A binder at this site must satisfy a crowd of lysines and arginines, with acidic groups scattered among them, while also covering exposed aromatic rings. The surface belongs to a Flavobacterium protein containing a Phage-Barnase-EndoU-ColicinE5/D-RelE like nuclease 3 domain.

Target sequence: MDLLDLDDHIPYLGINPSAAHLQELYQVFKADFIDTVFYFDGCRVKIDVANSKEEGFETYPHTFVKIITRGDKGKRVFDKKRANKIHWIKPILENKDTEDVICFQFLEADGKIRDYFWFKEGNFLVVMEKITPDYMIISCFHIDDARNQKYYEDKYTKRVK

Starting minibinder, 79 residues: NLFDLAPLYLYPPEVFEAFKAYVDEQRAAGADLSEEALVQMYREFMRQLRRQYGEEDLDDDLDGVTPEFVREQYRLLDQ

Backbone model:
């Protein structure tokens, strides 16, 4: 897969997704991370399978809902830009060793180290955490503007070296 | 020490200057700056910052922030 060929999964997706749209997005996520074992650096990649507590999303796994929404816990709203990139996560991780993906580790506020995988051309960033013996997908971020790009460039400069 | 390095490297210096200003405003408003209060101020500041950048998904790590970590943020700003 050439990462430069990636595009929106549902180009007409609005800010108020139907149940059918949510199910379609979930089938991509389910196929990539639930129905099959995905390995990264020889480790299983896992998601938080507990059902979300967000209103309107209670039948979906926590990690899936975090990826397709934004906002405070209990007040998250659907984010079509992130949702339309749901199928990007696996190819980005599979191409971590290419020039297309900037990889770095970052030391978070509580001393946790998280792994960032930044597809810079597509302005999309995947975050994982190694919880031995597995990796866990934490979230994904669409980088919307120059301020946000600078923010992640600053994180890269301050990366674990 | 991991905590000595992390805060300066997470954000530009102006971010930490903003946190210092936020704490100073709370003190001027009469807030008691106990260890618990400083931790809560740091958590709230970080939540607001992360909302600005669409990064609220990382807020789970804020539950692990300690008074020692927050005081270290202050110390680094004063250097």
């Amino acid at each position: 897969m050439d990462l430069l060929d990636l595009d929106d999964h549902i180009p007409y997706l609005g800010i108020n997704p139907s149940a059918a749209h949510l199910q379609e997005l979930y089938q991509v996520f389910k196929a990539d991370f639930i129905d099959t074992v995905f390995y990264f650096d020889g480790c299983r990649v896992k998601i938080d399978v507990a059902n979300s507590k967000e209103e309107g999303f209670e039948t979906y796994p926590h990690t899936f809902v975090k990826i397709i929404t934004r906002g405070d816990k209990g007040k998250r709203v659907f984010d079509k830009k992130r949702a339309n990139k749901i199928h990007w996560i696996k190819p980005i991780l599979e191409n971590k060793d290419t020039e297309d993906v900037i990889c770095f580790q970052f030391l978070e506020a509580d001393g946790k180290i998280r792994d960032y995988f930044w597809f810079k051309e597509g302005n999309f960033l995947v975050v994982m955490e190694k919880i031995t013996p597995d990796y866990m997908i934490i979230s994904c971020f669409h980088i919307d503007d120059a301020r946000n790009q600078k923010y992640y460039e600053d994180k890269y400069t301050k990366r674990v070296k | 020490n991991l905590f000595d390095l992390a805060p300066l490297y997470l954000y530009p210096p102006e971010v930490f200057e903003a946190f210092k200003a936020y704490v100073d405003e709370q003190r001027a408003a009469g807030a008691d700056l106990s260890e618990e209060a400083l931790v809560q101020m740091y958590r709230e500041f970080m939540r607001q910052l992360r909302r600005q950048y669409g990064e609220e998904d990382l807020d789970d790590d804020l539950d692990g922030v300690t008074p020692e970590f927050v005081r270290e943020q202050y110390r680094l700003l004063d250097q």

All structures and binding effects described here are predicted by computation, and none is measured in a laboratory. Each round makes one or more swaps in the incumbent, the best design so far, and is judged against it.

## Round 1

What does Y9Q/Y11S do in the binder's first loop?

Result: The pair is predicted to strengthen binding greatly and gives the new incumbent. Binder Y9 only grazes target F106, whereas Q9 lies against target F106, Y151, D154 and K155, hydrogen-bonding to Y151 and, through its backbone, to K158. Position 11 makes little contact before or after. Q9 looks like the larger contributor, but the swaps are not tested separately.

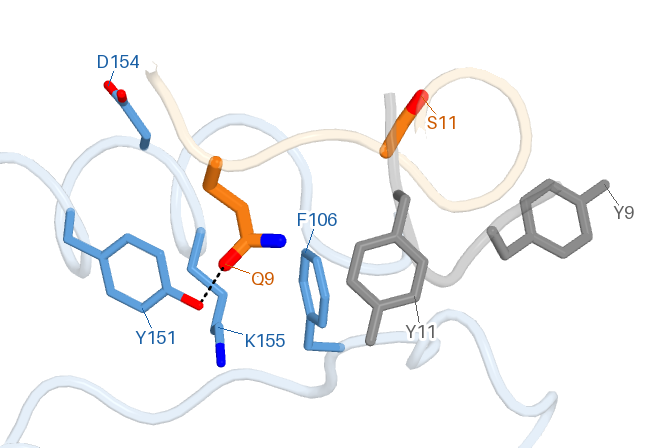
Y9Q/Y11S near target F106, Y151, D154 and K155, with the old binder laid onto the new pose, old side chains gray, new ones orange and target residues blue. In every panel, a dashed line is a polar contact in that particular model; some don't hold up in repeat predictions, and the text doesn't count them.

## Round 2

How does D60Y, in the binder's acidic loop, affect the complex?

Result: It is predicted to be strongly destabilizing. Binder D60 forms a salt bridge with target K66, and with tyrosine there is no reliable bound structure. Lost charge, added bulk or both could be responsible.

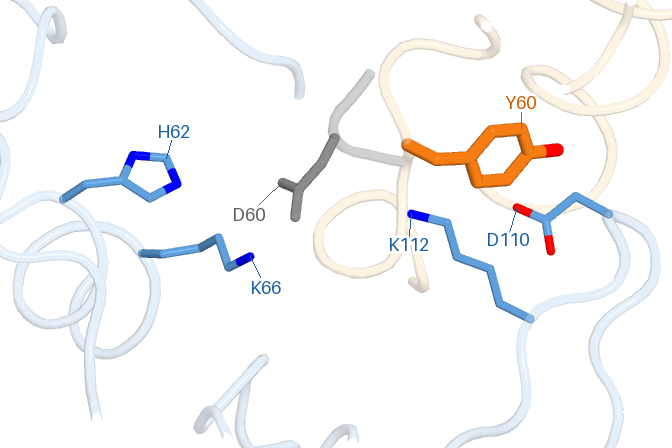
D60Y among target H62, K66, D110 and K112.

## Round 3

What follows when S11T adds a methyl group to the first loop?

Result: The modelled interaction gets weaker. T11 rests against target K158, which serine only brushes, but binder Q9 loses its hydrogen bond to target Y151 and its contacts with F106 and K155. Those losses may outweigh the gain.

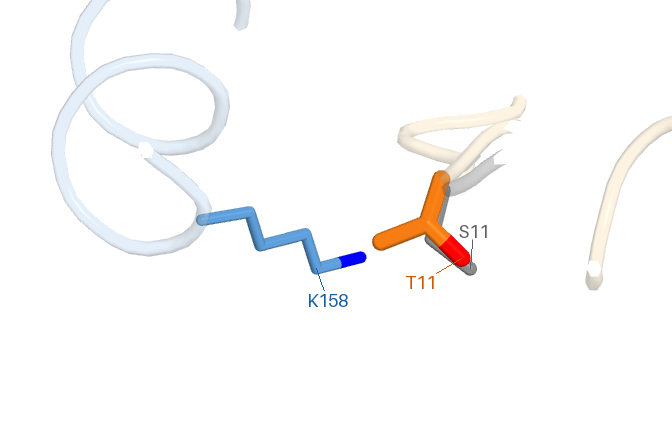
S11T beside target K158.

## Round 4

How does Q52M/E55D fare, changing helix 2 and the acidic loop?

Result: This variant is predicted to bind more weakly. M52 gains a backbone hydrogen bond to target R147. D55 keeps glutamate's links to target Y151, Y152 and K155, but leaves F141 and sits near the like-charged E108. The shorter acid is a plausible cause, though it is not tested alone.

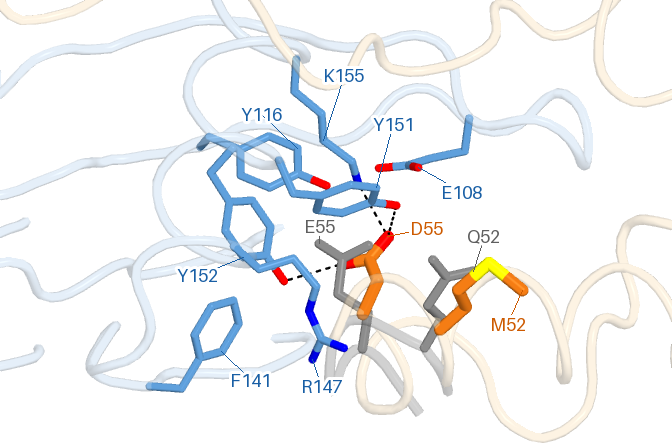
Q52M/E55D with target E108, F141, R147, Y151, Y152 and K155.

## Round 5

What happens when G54Y places a ring just after helix 2?

Result: The swap is predicted to be deleterious. Y54 leans on target R70, which glycine hardly reaches, and binder Q52 gains a backbone hydrogen bond to target R147. These added contacts do not explain the decline.

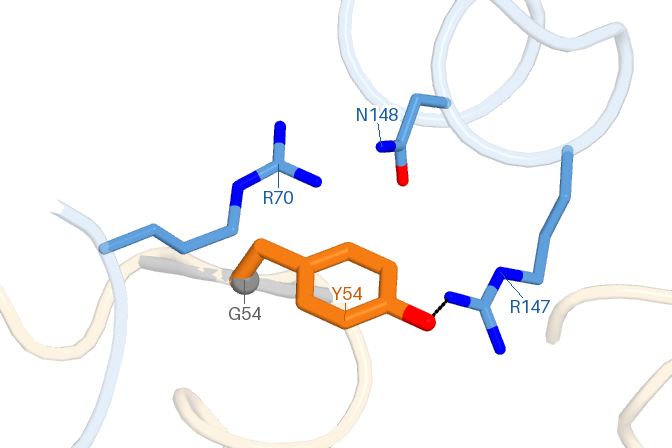
G54Y near target R70, R147 and N148.

## Round 6

What is the effect of changing both loops with Q9I/E55Q?

Result: Binding is predicted to weaken sharply, and the binder cannot be placed with confidence. Isoleucine cannot make Q9's side-chain hydrogen bond to target Y151, and glutamine lacks the charge that pairs E55 with target K155. Either loss could matter.

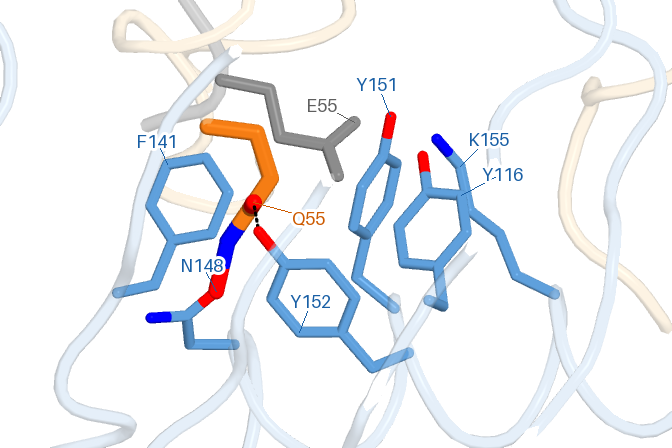
E55Q among target F141, Y151, Y152 and K155.

## Round 7

How does the complex respond when L8G removes a side chain from the first loop?

Result: The swap is predicted to stabilize the complex and is carried forward. L8 lies against target K150, while G8 merely skims target Y151 and D154. However, binder Q9 and Q52 gain backbone hydrogen bonds to target D154 and R147, respectively. Glycine's flexibility may let the neighboring backbone settle onto the target helix.

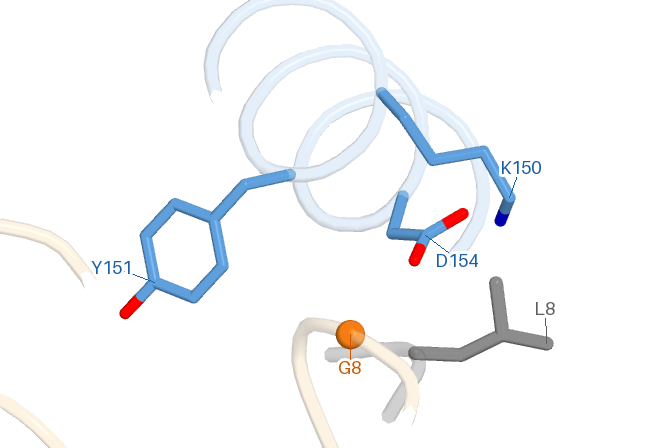
L8G beside target K150, Y151 and D154.

## Round 8

What does Q9A do at the next position along?

Result: The design is predicted to bind more tightly and becomes the incumbent. A9 gives up the hydrogen bond to target Y151, yet still nestles against Y151, D154 and K155 and keeps the backbone bonds to D154 and K158. Alanine may provide the fit without the cost of immobilizing a long polar side chain.

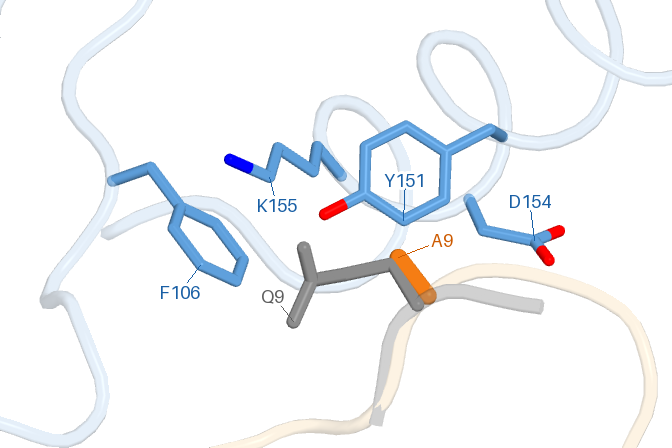
Q9A with target F106, Y151, D154 and K155.

## Round 9

How does R50K, exchanging one base for another in helix 2, compare?

Result: It is predicted to be neutral, so the incumbent keeps R50. Both residues form a salt bridge with target E108, suggesting that either positive group serves. Lysine avoids arginine's closeness to target R114, but binder D63 loses its pairing with target K112.

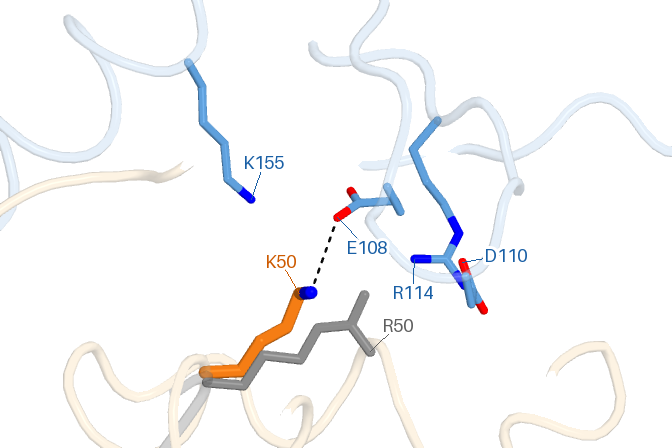
R50K near target E108, D110, R114 and K155.

## Round 10

What comes of shortening two acids with E14D/E55D?

Result: The modelled interaction gets much weaker. In helix 1, D14 preserves the salt bridge to target K158. D55 again loses target F141 and approaches E108, while binder A9 loses its hold on target Y151 and D154. Suspicion falls on E55D a second time, although E14D may contribute.

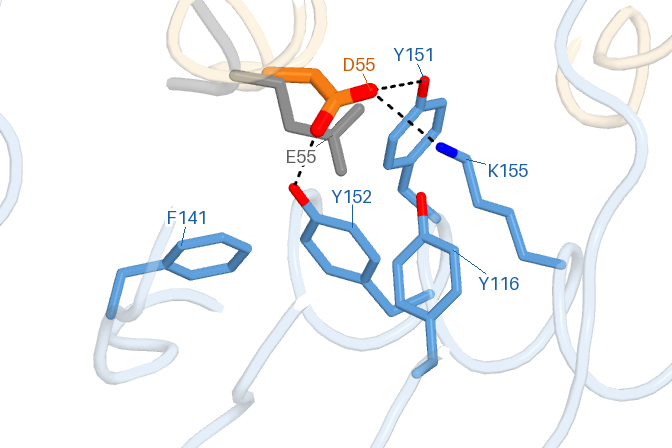
E55D among target Y116, F141, Y151, Y152 and K155.

## Round 11

How does Q52M/V65R, in helix 2 and the acidic loop, affect binding?

Result: The pair is predicted to weaken it. M52 retains the backbone hydrogen bond to target R147. Binder V65 covers target D110, whereas R65 only grazes target K112, and binder M46 and L62 also come off D110. That lost packing may explain the outcome, but neither swap is isolated.

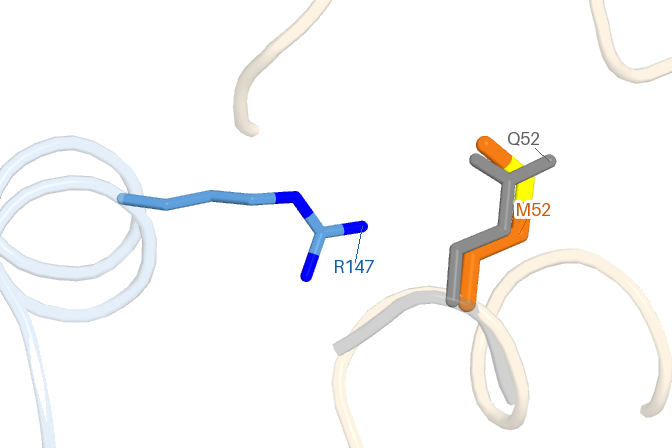
Q52M beside target R147.

## Round 12

What happens when L10V/E56D shortens a side chain in each loop?

Result: The swaps are predicted to destabilize the complex. Position 10 stays peripheral. D56 escapes the like charge of target D72 and hydrogen-bonds to the backbone of target G71. Binder A9, however, loses its contacts with target Y151 and D154, which may cost more.

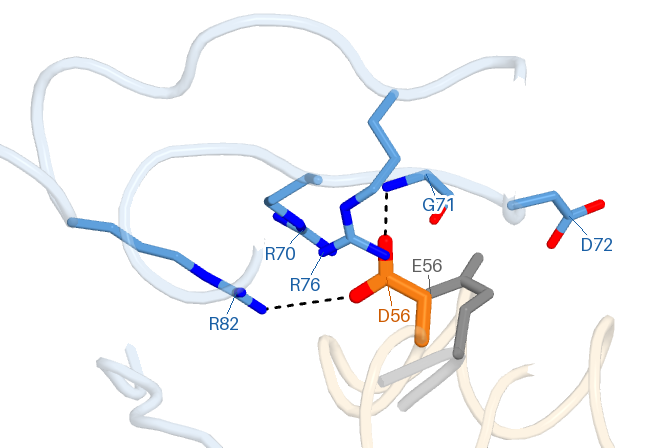
E56D near target R70, G71, D72, R76 and R82.

## Round 13

How does S11T fare with G8 and A9 in place?

Result: Predicted binding is essentially unchanged, and S11 stays. Threonine again makes fuller contact with target K158, but this time position 9 loses nothing. The effect of this swap appears to depend on its neighbors.

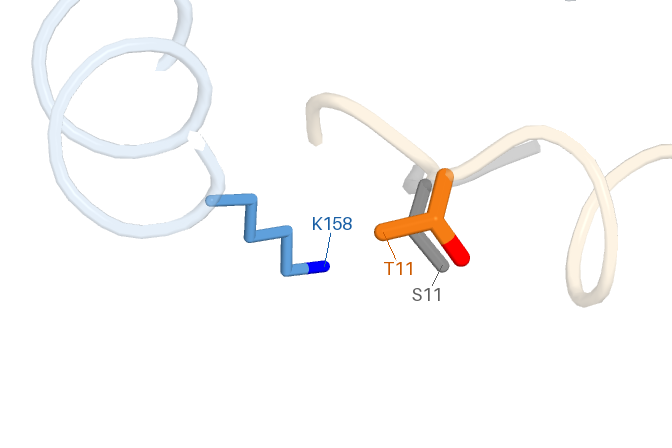
S11T next to target K158.

## Round 14

What does F69N do in helix 3?

Result: It is predicted to be highly deleterious. The F69 ring lies across target D110 and G111, while asparagine scarcely reaches D110. Binder P12 and V15 also lose target A109, and binder M46 loses target D110. The ring may organize a nonpolar cluster around this target turn.

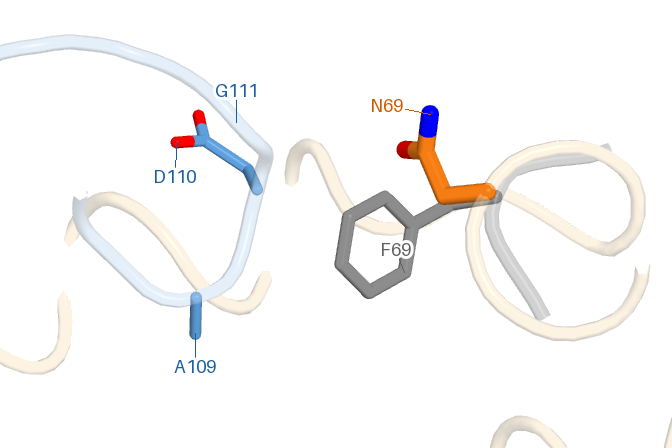
F69N beside target A109, D110 and G111.

## Round 15

What is the effect of M46S in helix 2?

Result: The variant is predicted to bind more weakly. Methionine spans target A109 and D110, but serine only brushes A109, and binder P12 loses its contact there too. A small polar side chain probably leaves this space underfilled.

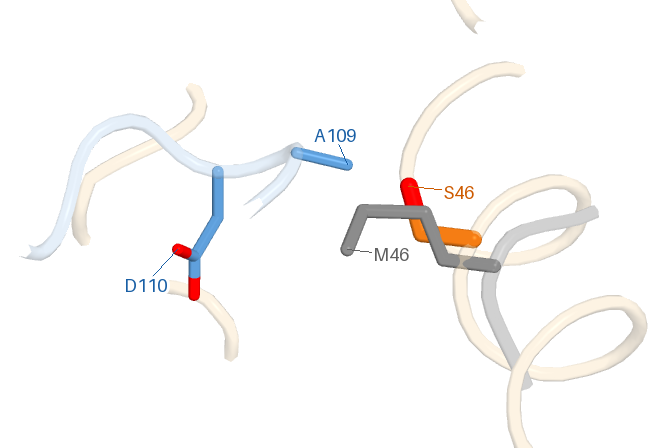
M46S near target A109 and D110.

## Round 16

How does lengthening two loop residues with A9R/D57E turn out?

Result: It is predicted to destabilize the complex severely, leaving no trustworthy bound arrangement. In the incumbent, A9 sits against a target helix, and D57 forms salt bridges with target R76 and R82. Either site might lack room for a longer side chain.

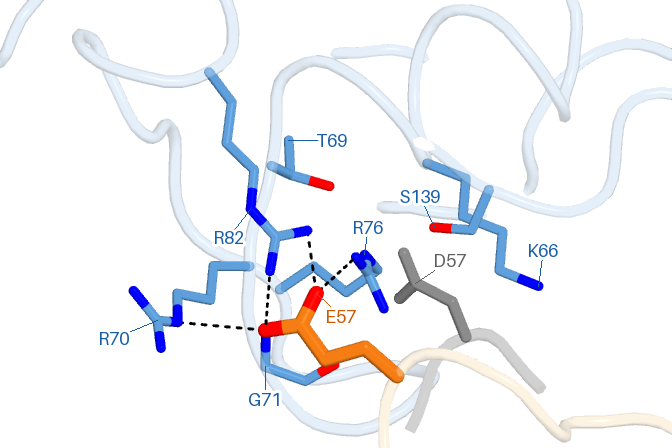
D57E among target K66, R76, R82 and S139.

## Round 17

What follows when D57N replaces the acid with its amide?

Result: The modelled interaction gets far weaker. N57 still touches target F141 and hydrogen-bonds to R82, but the salt bridges to target R76 and R82 disappear, as do the hydrogen bonds to K66 and S139. Since size hardly changes, the negative charge is probably what this pocket needs.

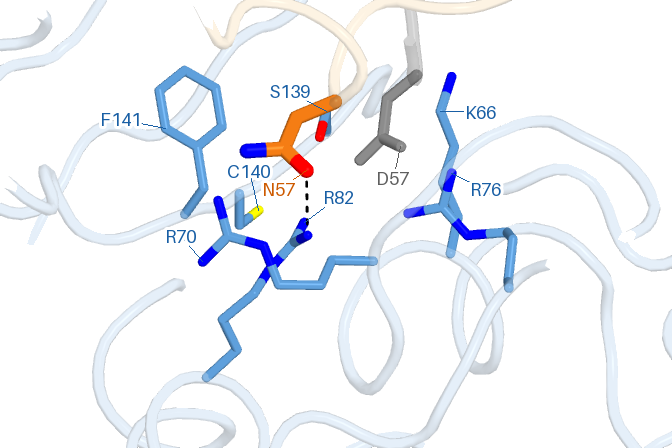
D57N with target K66, R76, R82, S139 and F141.

## Round 18

How does D60E, adding a methylene in the acidic loop, compare?

Result: The swap is predicted to be neutral, and the incumbent stands. E60 keeps the salt bridge to target K66, lies against that lysine and adds a hydrogen bond to target H62. Together with D60Y, this suggests that an acid of either length suits the position.

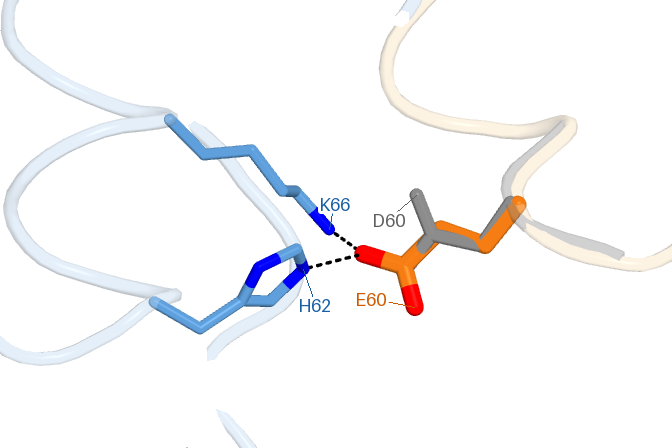
D60E beside target H62 and K66.

## What the target wants

The best design overall carries L8G/Y9A/Y11S and is predicted to bind much more tightly than the start, with a confidently modelled interface.

Final sequence: NLFDLAPGALSPPEVFEAFKAYVDEQRAAGADLSEEALVQMYREFMRQLRRQYGEEDLDDDLDGVTPEFVREQYRLLDQ

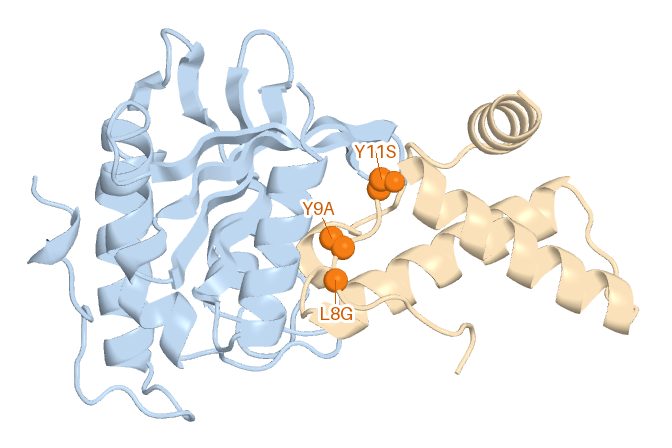
The whole final complex, with the target pale blue, the binder pale orange and side chains that differ from the start as orange spheres.

The predictions favor an acidic binder loop facing the target's basic residues. The clearest case is aspartate at binder position 57, paired with target R76 and R82. Position 60 accepts either acid opposite target K66. Glutamate appears preferable at 55, where it reaches target F141, Y151, Y152 and K155, although that evidence comes only from paired swaps. At binder position 50, arginine or lysine can pair with target E108.

They also favor large nonpolar side chains, binder M46 and F69, around the target turn from A109 to G111. Small residues, binder G8 and A9, suit the loop whose backbone bonds to target D154 and K158.

For predicted binding, the changes to avoid are neutralizing binder D57, putting tyrosine at 54 or 60, and replacing M46 or F69 with smaller polar residues. A new local contact is a doubtful bargain when it loosens the hold of binder position 9 on the target helix.